Target: ribosome-binding factor A from Flavobacteriia.

Target sequence: MEESQRQKKIAGILQEDISKVLQDKMRENAVKNLIVSVTRVTVTPDLGYAKVYVSVFPPEKAVSVVKEIVEMTGDIRYDVAAKVRHQFRRMPELQFYNDDSLEYMDQIDKELKGHNNPIDNPDILPRRKKS

Starting antibody Fv, numbered sequentially along each chain: VH: QVQLVQSGAEVKKPGASVKVSCKASGYTYGIQIMNWMRQAPGQGLEWMGWIATFLGIVKYADKFQGRVTFTLDTSISTAYMELSRLRSDDTAVYYCARRGFFASYFDYWGQGTLVTVSS VL: DVVMTQSPLSLPVTLGQPASISCRSSQSLLKSNSSRNLHWYLQKPGQSPQLLIYKVPFQPSGVPDRFSGSGSGTDFTLKISRVEAEDVGVYYCMQTTQQQYTFGQGTKLEIK

In silico complex, binder last:
């Protein structure tokens, strides 16, 4: 089922503002060797819940970073609500998920290597079938 | 699970130094910020400072500036606290505790290391 | 440095009754973004401290719902809605708004 225009608008706002809150918290805590991206947000039809997909680089840190984000969901939601209070009547509940998509990981890896190699061979990176 | 395992109890004479180790396992090392606290017998908790490897930065509590040194050995996931010119009032349990990526509270603590300073 | 003052310092409580612990700071813990960097720890007998409340009022997973934190600015409260035997220990507030982190003196909770 396709999302409504209102769901898509709210998801876009949340993706941007959740990303800003996470980056601000990392900066306040002097974290620099970690990339955390909000790759997708989906919002329920009643606008009460949002699923937030987070990608982490390097990937070996992803489990620990996403676990900390989940433990801090209330704090993150509180700060995002302050940013969006003029756009939303009610802040959705947030549910965070690890986005371990190989496609996104390839993009991050290229950006870290400086984009000076315009031809990357994706067969070099491990790719796993989904069960 | 995150675990912080500290070195064993120590007995020191006044004027000596002590070096307490704190070995991290699990995902704690990806955070790279370690705090140190102490607790004198029958007394409250006292913050001594923190170290962050990714910036090469330390912050010492003003009370301990000049007597304490924090170091890391990243090859063995171990943080160290060295306190010099020990006095009898440095007798305490010393704790390491990790700080998260996104907040300044301590969610995992070592088991504590008793340092006794007596003549 | 910010001085954190807890009250009471000794708290005998009957099992099943509520308990309340006050923590006051010598300076406001609000920053321009309304952040509250005030945290609560419990140190059970013979154990390391454990986190109960972070950035009042948020609670980490695994902490019983009977614990709640409230307050803003300079005045903060930890409440236990129904005290259980496992709640015995010393409770500390800690501020991290200023770079010199400071703890309260501790509140020893005992079952009477």
């Amino acid at each position: 089922m396709e999302e409504s225009q209102r769901q898509k608008k709210i998801a876009g706002i949340l993706q941007e503002d959740i990303s800003k809150v996470l980056q601000d918290k990392m900066r306040e805590n002097a974290v620099k060797n970690l990339i955390v991206s909000v790759t997708r947000v989906t919002v329920t039809p009643d606008l009460g819940y949002a699923k937030v997909y987070v990608s982490v680089f390097p990937p070996e840190k992803a489990v620990s970073v996403v676990k900390e984000i989940v433990e801090m969901t209330g704090d993150i939601r509180y700060d995002v609500a302050a940013k969006v209070r003029h756009q939303f009547r009610r802040m959705p509940e947030l549910q965070f998920y690890n986005d371990d998509s190989l496609e996104y990981m390839d993009q991050i890896d290229k950006e870290l290597k400086g984009h000076n190699n315009p031809i990357d061979n994706p067969d070099i990176l491990p790719r796993r079938k989904k069960s | 699970q995150v675990q912080l395992v500290q070195s064993g109890a120590e007995v020191k004479k006044p004027g000596a130094s002590v070096k307490v180790s704190c070995k991290a396992s699990g995902y704690t090392y990806g955070i790279q910020i370690m705090n140190w606290m102490r607790q004198a017998p029958g007394q409250g908790l006292e913050w001594m400072g923190w170290i962050a490897t990714f910036l090469g930065i330390v912050k010492y509590a003003d009370k301990f500036q000049g007597r304490v040194t924090f170091t890391l050995d990243t090859s063995i996931s171990t943080a160290y606290m060295e306190l010099s010119r020990l006095r009898s009032d440095d007798t305490a349990v010393y704790y390491c505790a990790r700080r998260g990526f996104f907040a300044s509270y301590f969610d995992y603590w070592g088991q504590g290391t008793l340092v006794t300073v007596s003549s | 440095d910010v001085v954190m003052t807890q009250s009471p310092l000794s708290l005998p409580v009957t099992l099943g009754q509520p308990a309340s612990i006050s923590c006051r700071s010598s300076q406001s813990l609000l920053k321009s973004n309304s952040s509250r960097n005030l945290h609560w720890y419990l140190q059970k007998p013979g154990q390391s401290p454990q986190l109960l409340i972070y950035k009042v009022p948020f609670q980490p997973s695994g902490v019983p719902d009977r614990f709640s934190g409230s307050g803003s600015g300079t005045d903060f409260t930890l409440k236990i809605s129904r005290v259980e035997a496992e709640d015995v220990g010393v409770y500390y507030c800690m501020q991290t708004t200023q770079q010199q982190y400071t703890f309260g003196q501790g509140t020893k909770l005992e079952i009477k």

All structures and outcomes here come from computed predictions, not from measurements of binding.

## Candidate 1

What follows from heavy-chain p.Phe54Ile + p.Arg99Leu with light-chain p.Ser61Ala? Phe54 rests on target Val31 and Lys32, Arg99 hydrogen-bonds to the target Asn29 backbone, and Ser61 grazes target Glu71.

Result: The combination is predicted to be strongly deleterious, so the starting design remains the incumbent. No reliable pose emerges to explain why.

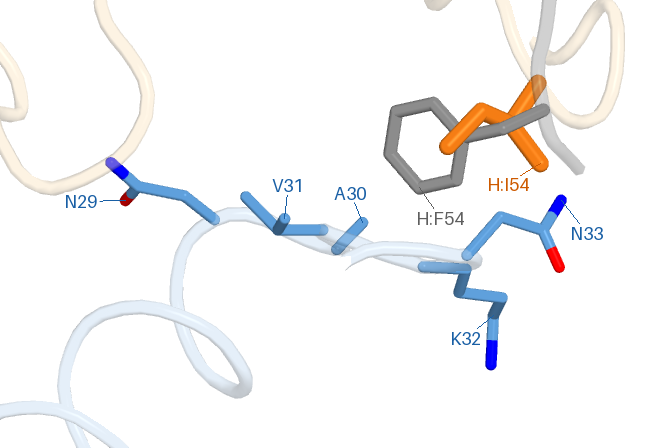
Heavy-chain p.Phe54Ile, old side chain gray and new orange, with target Asn29 through Asn33 in blue. Here and below, any dashes link polar atoms that lie close in one sampled model; a bond that most other predictions lack is treated as absent in the text.

## Candidate 2

How does heavy-chain p.Phe101Ile fare? This CDR-H3 phenylalanine contacts target Val31, Leu34, Val65 and Glu68, and its backbone hydrogen-bonds to Glu68.

Result: The mutation is predicted to stabilize the complex greatly and is carried forward. Isoleucine keeps those contacts, and heavy-chain Tyr29 now meets target Ser64. A smaller, branched side chain may fit this largely hydrophobic patch better.

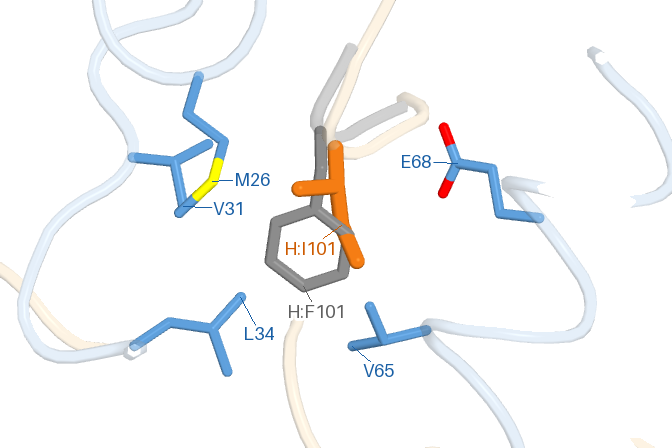
Heavy-chain p.Phe101Ile with target Val31, Leu34, Val65 and Glu68.

## Candidate 3

What does light-chain p.Phe58Leu do? The CDR-L2 ring lies against target Gly74, Asp75 and Tyr78.

Result: It is predicted to be deleterious and is dropped. Leucine loses Gly74, perhaps because it covers less of the helix, although light-chain Pro57 gains contact with target Tyr78.

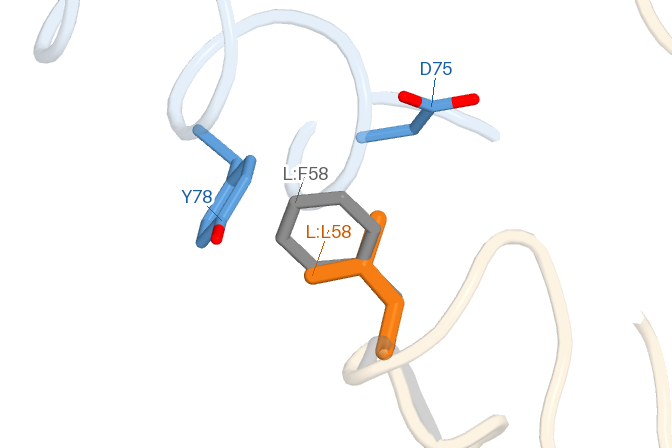
Light-chain p.Phe58Leu with target Asp75 and Tyr78, the old binder overlaid on the new pose.

## Candidate 4

What happens with heavy-chain p.Ala52Leu, at a CDR-H2 position without steady target contact?

Result: Leucine is predicted to destabilize the complex, and the incumbent stays. It only brushes target Ala30, so it may add bulk without useful packing.

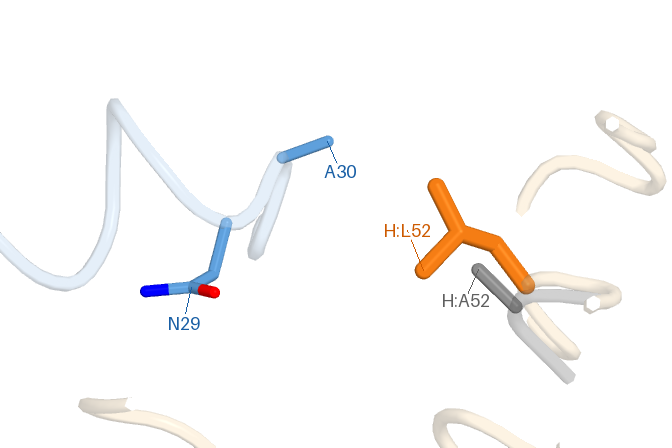
Heavy-chain p.Ala52Leu with target Asn29 and Ala30.

## Candidate 5

How does heavy-chain p.Gly100Arg fare with light-chain p.Asn33Ser + p.Phe58Met? Gly100 in CDR-H3 grazes target Glu68, Asn33 in CDR-L1 has no steady contact, and Phe58 covers target Gly74, Asp75 and Tyr78.

Result: Predicted to be beneficial, this candidate becomes the incumbent. Arg100 forms salt bridges with target Glu68 and Glu71, Ser33 hydrogen-bonds to target Asp24, and Met58 keeps the ring's partners. Light-chain Arg36 also pairs with target Asp75. Charge matching along this acidic helix plausibly helps, but no mutation is isolated.

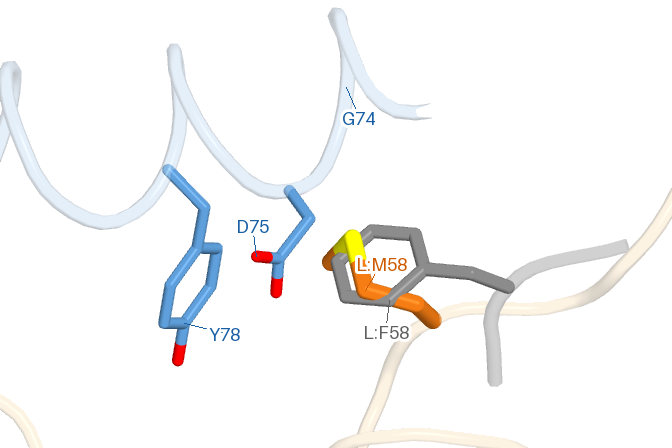
Light-chain p.Phe58Met with target Gly74, Asp75 and Tyr78.

## Candidate 6

What comes of heavy-chain p.Ser104Trp with light-chain p.Pro57Glu? Ser104 in CDR-H3 hydrogen-bonds to target Asn29 through backbone and side chain, while Pro57 in CDR-L2 rests on target Tyr78.

Result: The pair is predicted to destabilize the complex severely and is discarded. Trp104 lies against target Glu28 and Asn29, and Glu57 hydrogen-bonds to Tyr78. Heavy-chain positions 99, 102 and 104 lose their hydrogen bonds to Asn29, a possible cause, though Glu57 may contribute.

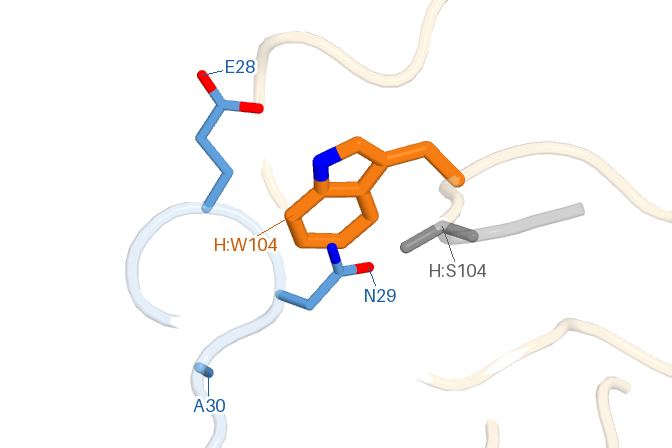
Heavy-chain p.Ser104Trp with target Glu28, Asn29 and Ala30.

## Candidate 7

How does heavy-chain p.Ala52Leu behave in the present incumbent, where alanine still lacks steady target contact?

Result: Here it is predicted to be strongly deleterious and is again dropped. Leucine skims target Asn29 and Val31, while CDR-H3 loses backbone hydrogen bonds to target Glu68 and Asn29. The added bulk may disturb that loop.

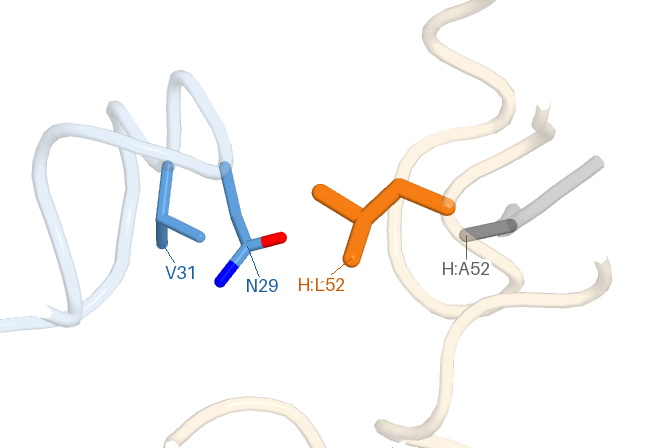
Heavy-chain p.Ala52Leu with target Asn29 and Val31.

## Candidate 8

What about heavy-chain p.Phe54Ser + p.Ser104Tyr with light-chain p.Tyr54Arg? Phe54 now touches target Lys61, Ser104 hydrogen-bonds to target Asn29, and framework Tyr54 just reaches target Asp75.

Result: The incumbent stays, as the set is predicted to destabilize the complex greatly. Ser54's backbone bonds to Lys61, Tyr104 hydrogen-bonds to target Lys25, Glu28 and Asn29, and Arg54 pairs with Asp75. However, the pose shifts and CDR-H3's hydrogen bonds rearrange, which may outweigh those gains.

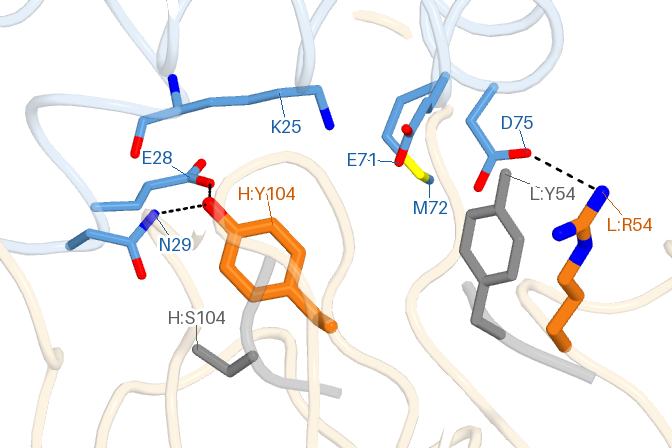
Heavy-chain p.Ser104Tyr and light-chain p.Tyr54Arg with target Lys25, Glu28, Asn29 and Asp75.

## Candidate 9

What is the effect of heavy-chain p.Tyr29His + p.Gln32Phe with light-chain p.Ser34Gly? In CDR-H1, Tyr29 contacts target Val63 and Ser64, and Gln32 grazes Ser64. In CDR-L1, Ser34 meets target Asp79.

Result: The changes are predicted to be neutral and are not kept. His29 touches target Ser64 and Lys67 and hydrogen-bonds to Glu68, while Phe32 and Gly34 have no steady partner. Gains and losses may cancel.

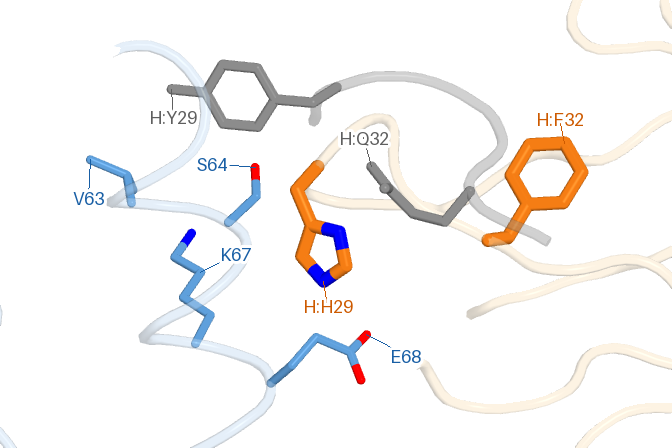
Heavy-chain p.Tyr29His + p.Gln32Phe with target Val63, Ser64, Lys67 and Glu68.

## Candidate 10

How does heavy-chain p.Arg99Lys + p.Arg100Phe perform with light-chain p.Ser35Asp? Arg99 bonds to the target Asn29 backbone, Arg100 pairs with target Glu68 and Glu71, and Ser35 brushes target Glu28.

Result: This candidate is predicted to be strongly deleterious and is set aside. Lys99 hydrogen-bonds to Asn29, Phe100 contacts target Glu68, Glu71 and Met72 without salt bridges, and Asp35 brings negative charge near Glu28. Poorer electrostatics is a likely explanation.

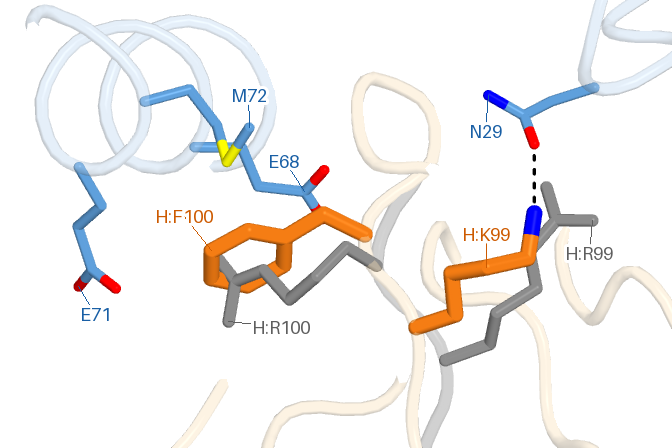
Heavy-chain p.Arg99Lys + p.Arg100Phe with target Asn29, Glu68, Glu71 and Met72.

## Candidate 11

What follows from heavy-chain p.Ile31Leu + p.Phe102Leu? Ile31 in CDR-H1 has no steady contact. Phe102 in CDR-H3 sits among target Lys25, Met26, Val65, Glu68 and Ile69, its backbone bonding to Asn29 and Glu68.

Result: The pair is predicted to stabilize the complex and is carried forward. Leu31 reaches target Lys61. Leu102 keeps the backbone bonds and trades Lys25 and Val65 for target Met72, while heavy-chain Phe54 gains a backbone bond to target Asn33. Either leucine could be improving the fit.

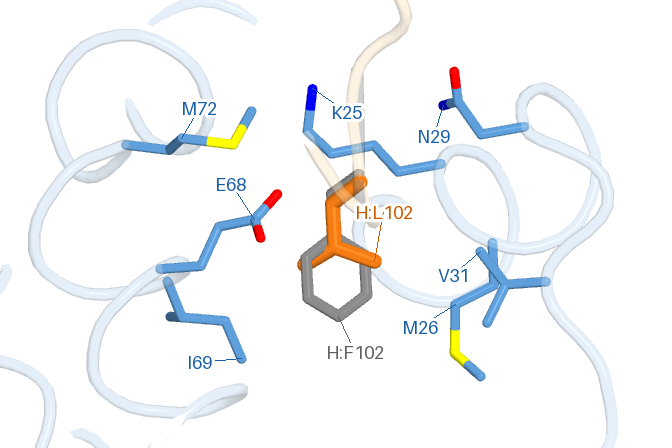
Heavy-chain p.Phe102Leu with target Met26, Asn29, Glu68, Ile69 and Met72.

## Candidate 12

What does heavy-chain p.Phe54Ile + p.Leu55Glu do in CDR-H2? Phe54's backbone bonds to target Asn33, and Leu55 leans on target Val31 and Lys32.

Result: It is predicted to be deleterious, leaving the incumbent in place. Ile54 touches target Lys61, and Glu55 hydrogen-bonds to Asn33. Losing leucine's nonpolar packing may be the cost.

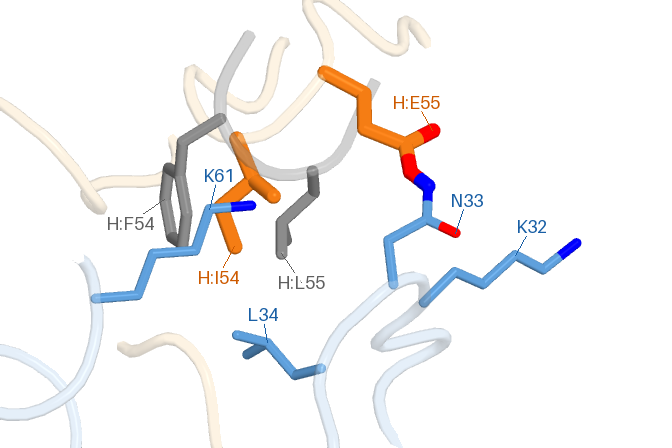
Heavy-chain p.Phe54Ile + p.Leu55Glu with target Lys32, Asn33 and Lys61, the old binder overlaid on the new pose.

## Candidate 13

How does heavy-chain p.Leu55Glu fare alone, replacing the leucine against target Val31 and Lys32?

Result: It is predicted to destabilize the complex severely and is dropped. Glu55 touches Lys32 and bonds to target Asn33, but the Val31 contact and heavy-chain Phe54's backbone bond disappear. This suggests that the site prefers a hydrophobic residue, and that Ile54 softens the penalty in candidate 12.

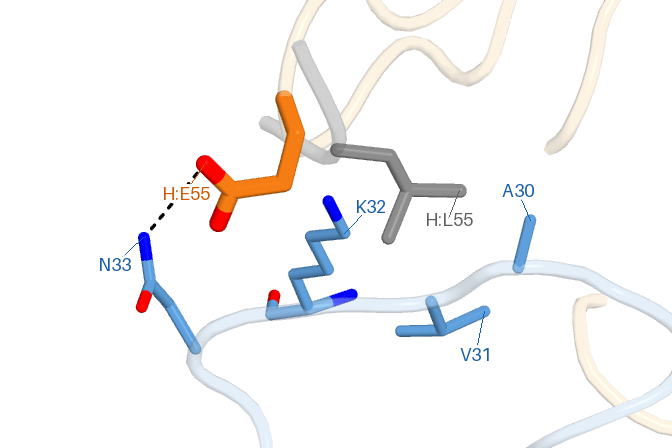
Heavy-chain p.Leu55Glu with target Ala30 through Asn33.

## Candidate 14

What happens when heavy-chain p.Gln32Ala accompanies light-chain p.Pro57Glu? Gln32 has no steady partner, and Pro57 rests on target Tyr78.

Result: Predicted to be strongly deleterious, the pair is discarded. Ala32 remains out of steady contact, Glu57 hydrogen-bonds to Tyr78, and CDR-H2 contacts rearrange. A hydrogen bond may be a poor substitute for proline's packing and rigidity.

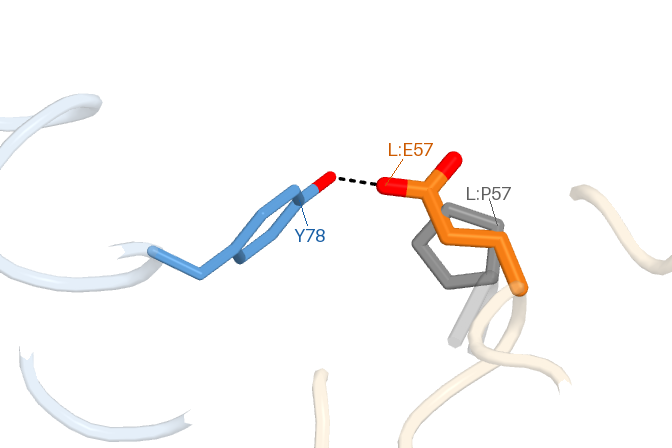
Light-chain p.Pro57Glu with target Tyr78, the old binder overlaid on the new pose.

## Candidate 15

What comes of light-chain p.Lys31Asp + p.Pro57Glu? Lys31 in CDR-L1 lacks steady contact, while Pro57 lies against target Tyr78.

Result: The mutations are predicted to destabilize the complex greatly, and the incumbent stands. Asp31 sits near like-charged target Glu28, and Glu57 again bonds to Tyr78. Repulsion and lost proline packing may both contribute.

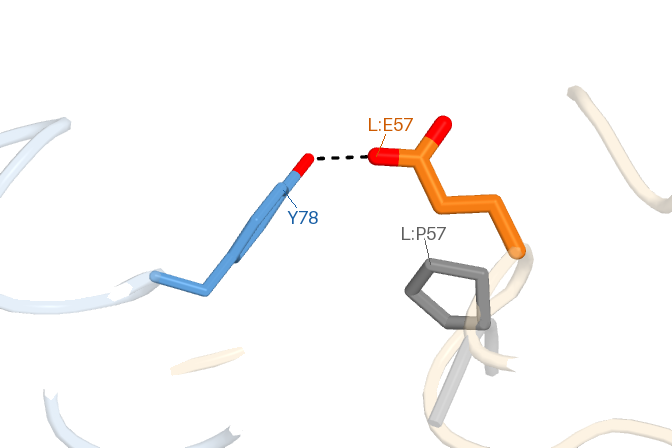
Light-chain p.Pro57Glu with target Tyr78.

## What the predictions favor

The best design is candidate 11, predicted to form a far more stable complex than the start. It carries heavy-chain p.Ile31Leu + p.Gly100Arg + p.Phe101Ile + p.Phe102Leu and light-chain p.Asn33Ser + p.Phe58Met.

Final sequence: VH: QVQLVQSGAEVKKPGASVKVSCKASGYTYGLQIMNWMRQAPGQGLEWMGWIATFLGIVKYADKFQGRVTFTLDTSISTAYMELSRLRSDDTAVYYCARRRILASYFDYWGQGTLVTVSS VL: DVVMTQSPLSLPVTLGQPASISCRSSQSLLKSSSSRNLHWYLQKPGQSPQLLIYKVPMQPSGVPDRFSGSGSGTDFTLKISRVEAEDVGVYYCMQTTQQQYTFGQGTKLEIK

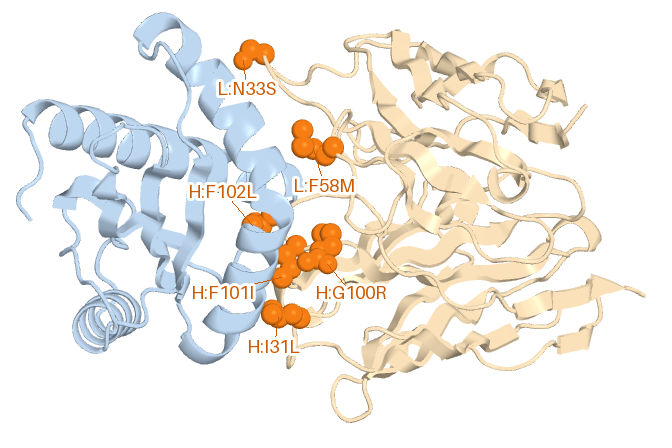
The final complex, target pale blue and binder pale orange, with side chains that differ from the start as orange spheres.

The predictions favor an interface centered on heavy-chain CDR-H3, with aliphatic Ile101 and Leu102 against target Met26, Val31, Ile69 and Met72, and positive Arg100 facing target Glu68 and Glu71. Of the retained mutations, only Ile101 is tested alone. Heavy-chain Arg99 and small, polar Ser104 hold target Asn29, while hydrophobic heavy-chain Leu55 covers target Val31 and Lys32.

On the light chain, they favor positive Arg36 and Lys55 near target Asp75, proline at 57 against target Tyr78, and a residue at 58 that spans target Gly74 to Tyr78, as methionine and phenylalanine do.

They disfavor leucine at heavy-chain 52 or light-chain 58, and glutamate at heavy-chain 55. Large aromatics at heavy-chain 104, glutamate at light-chain 57 and acidic residues near target Glu28 also look worth avoiding, though that evidence comes only from combined mutations.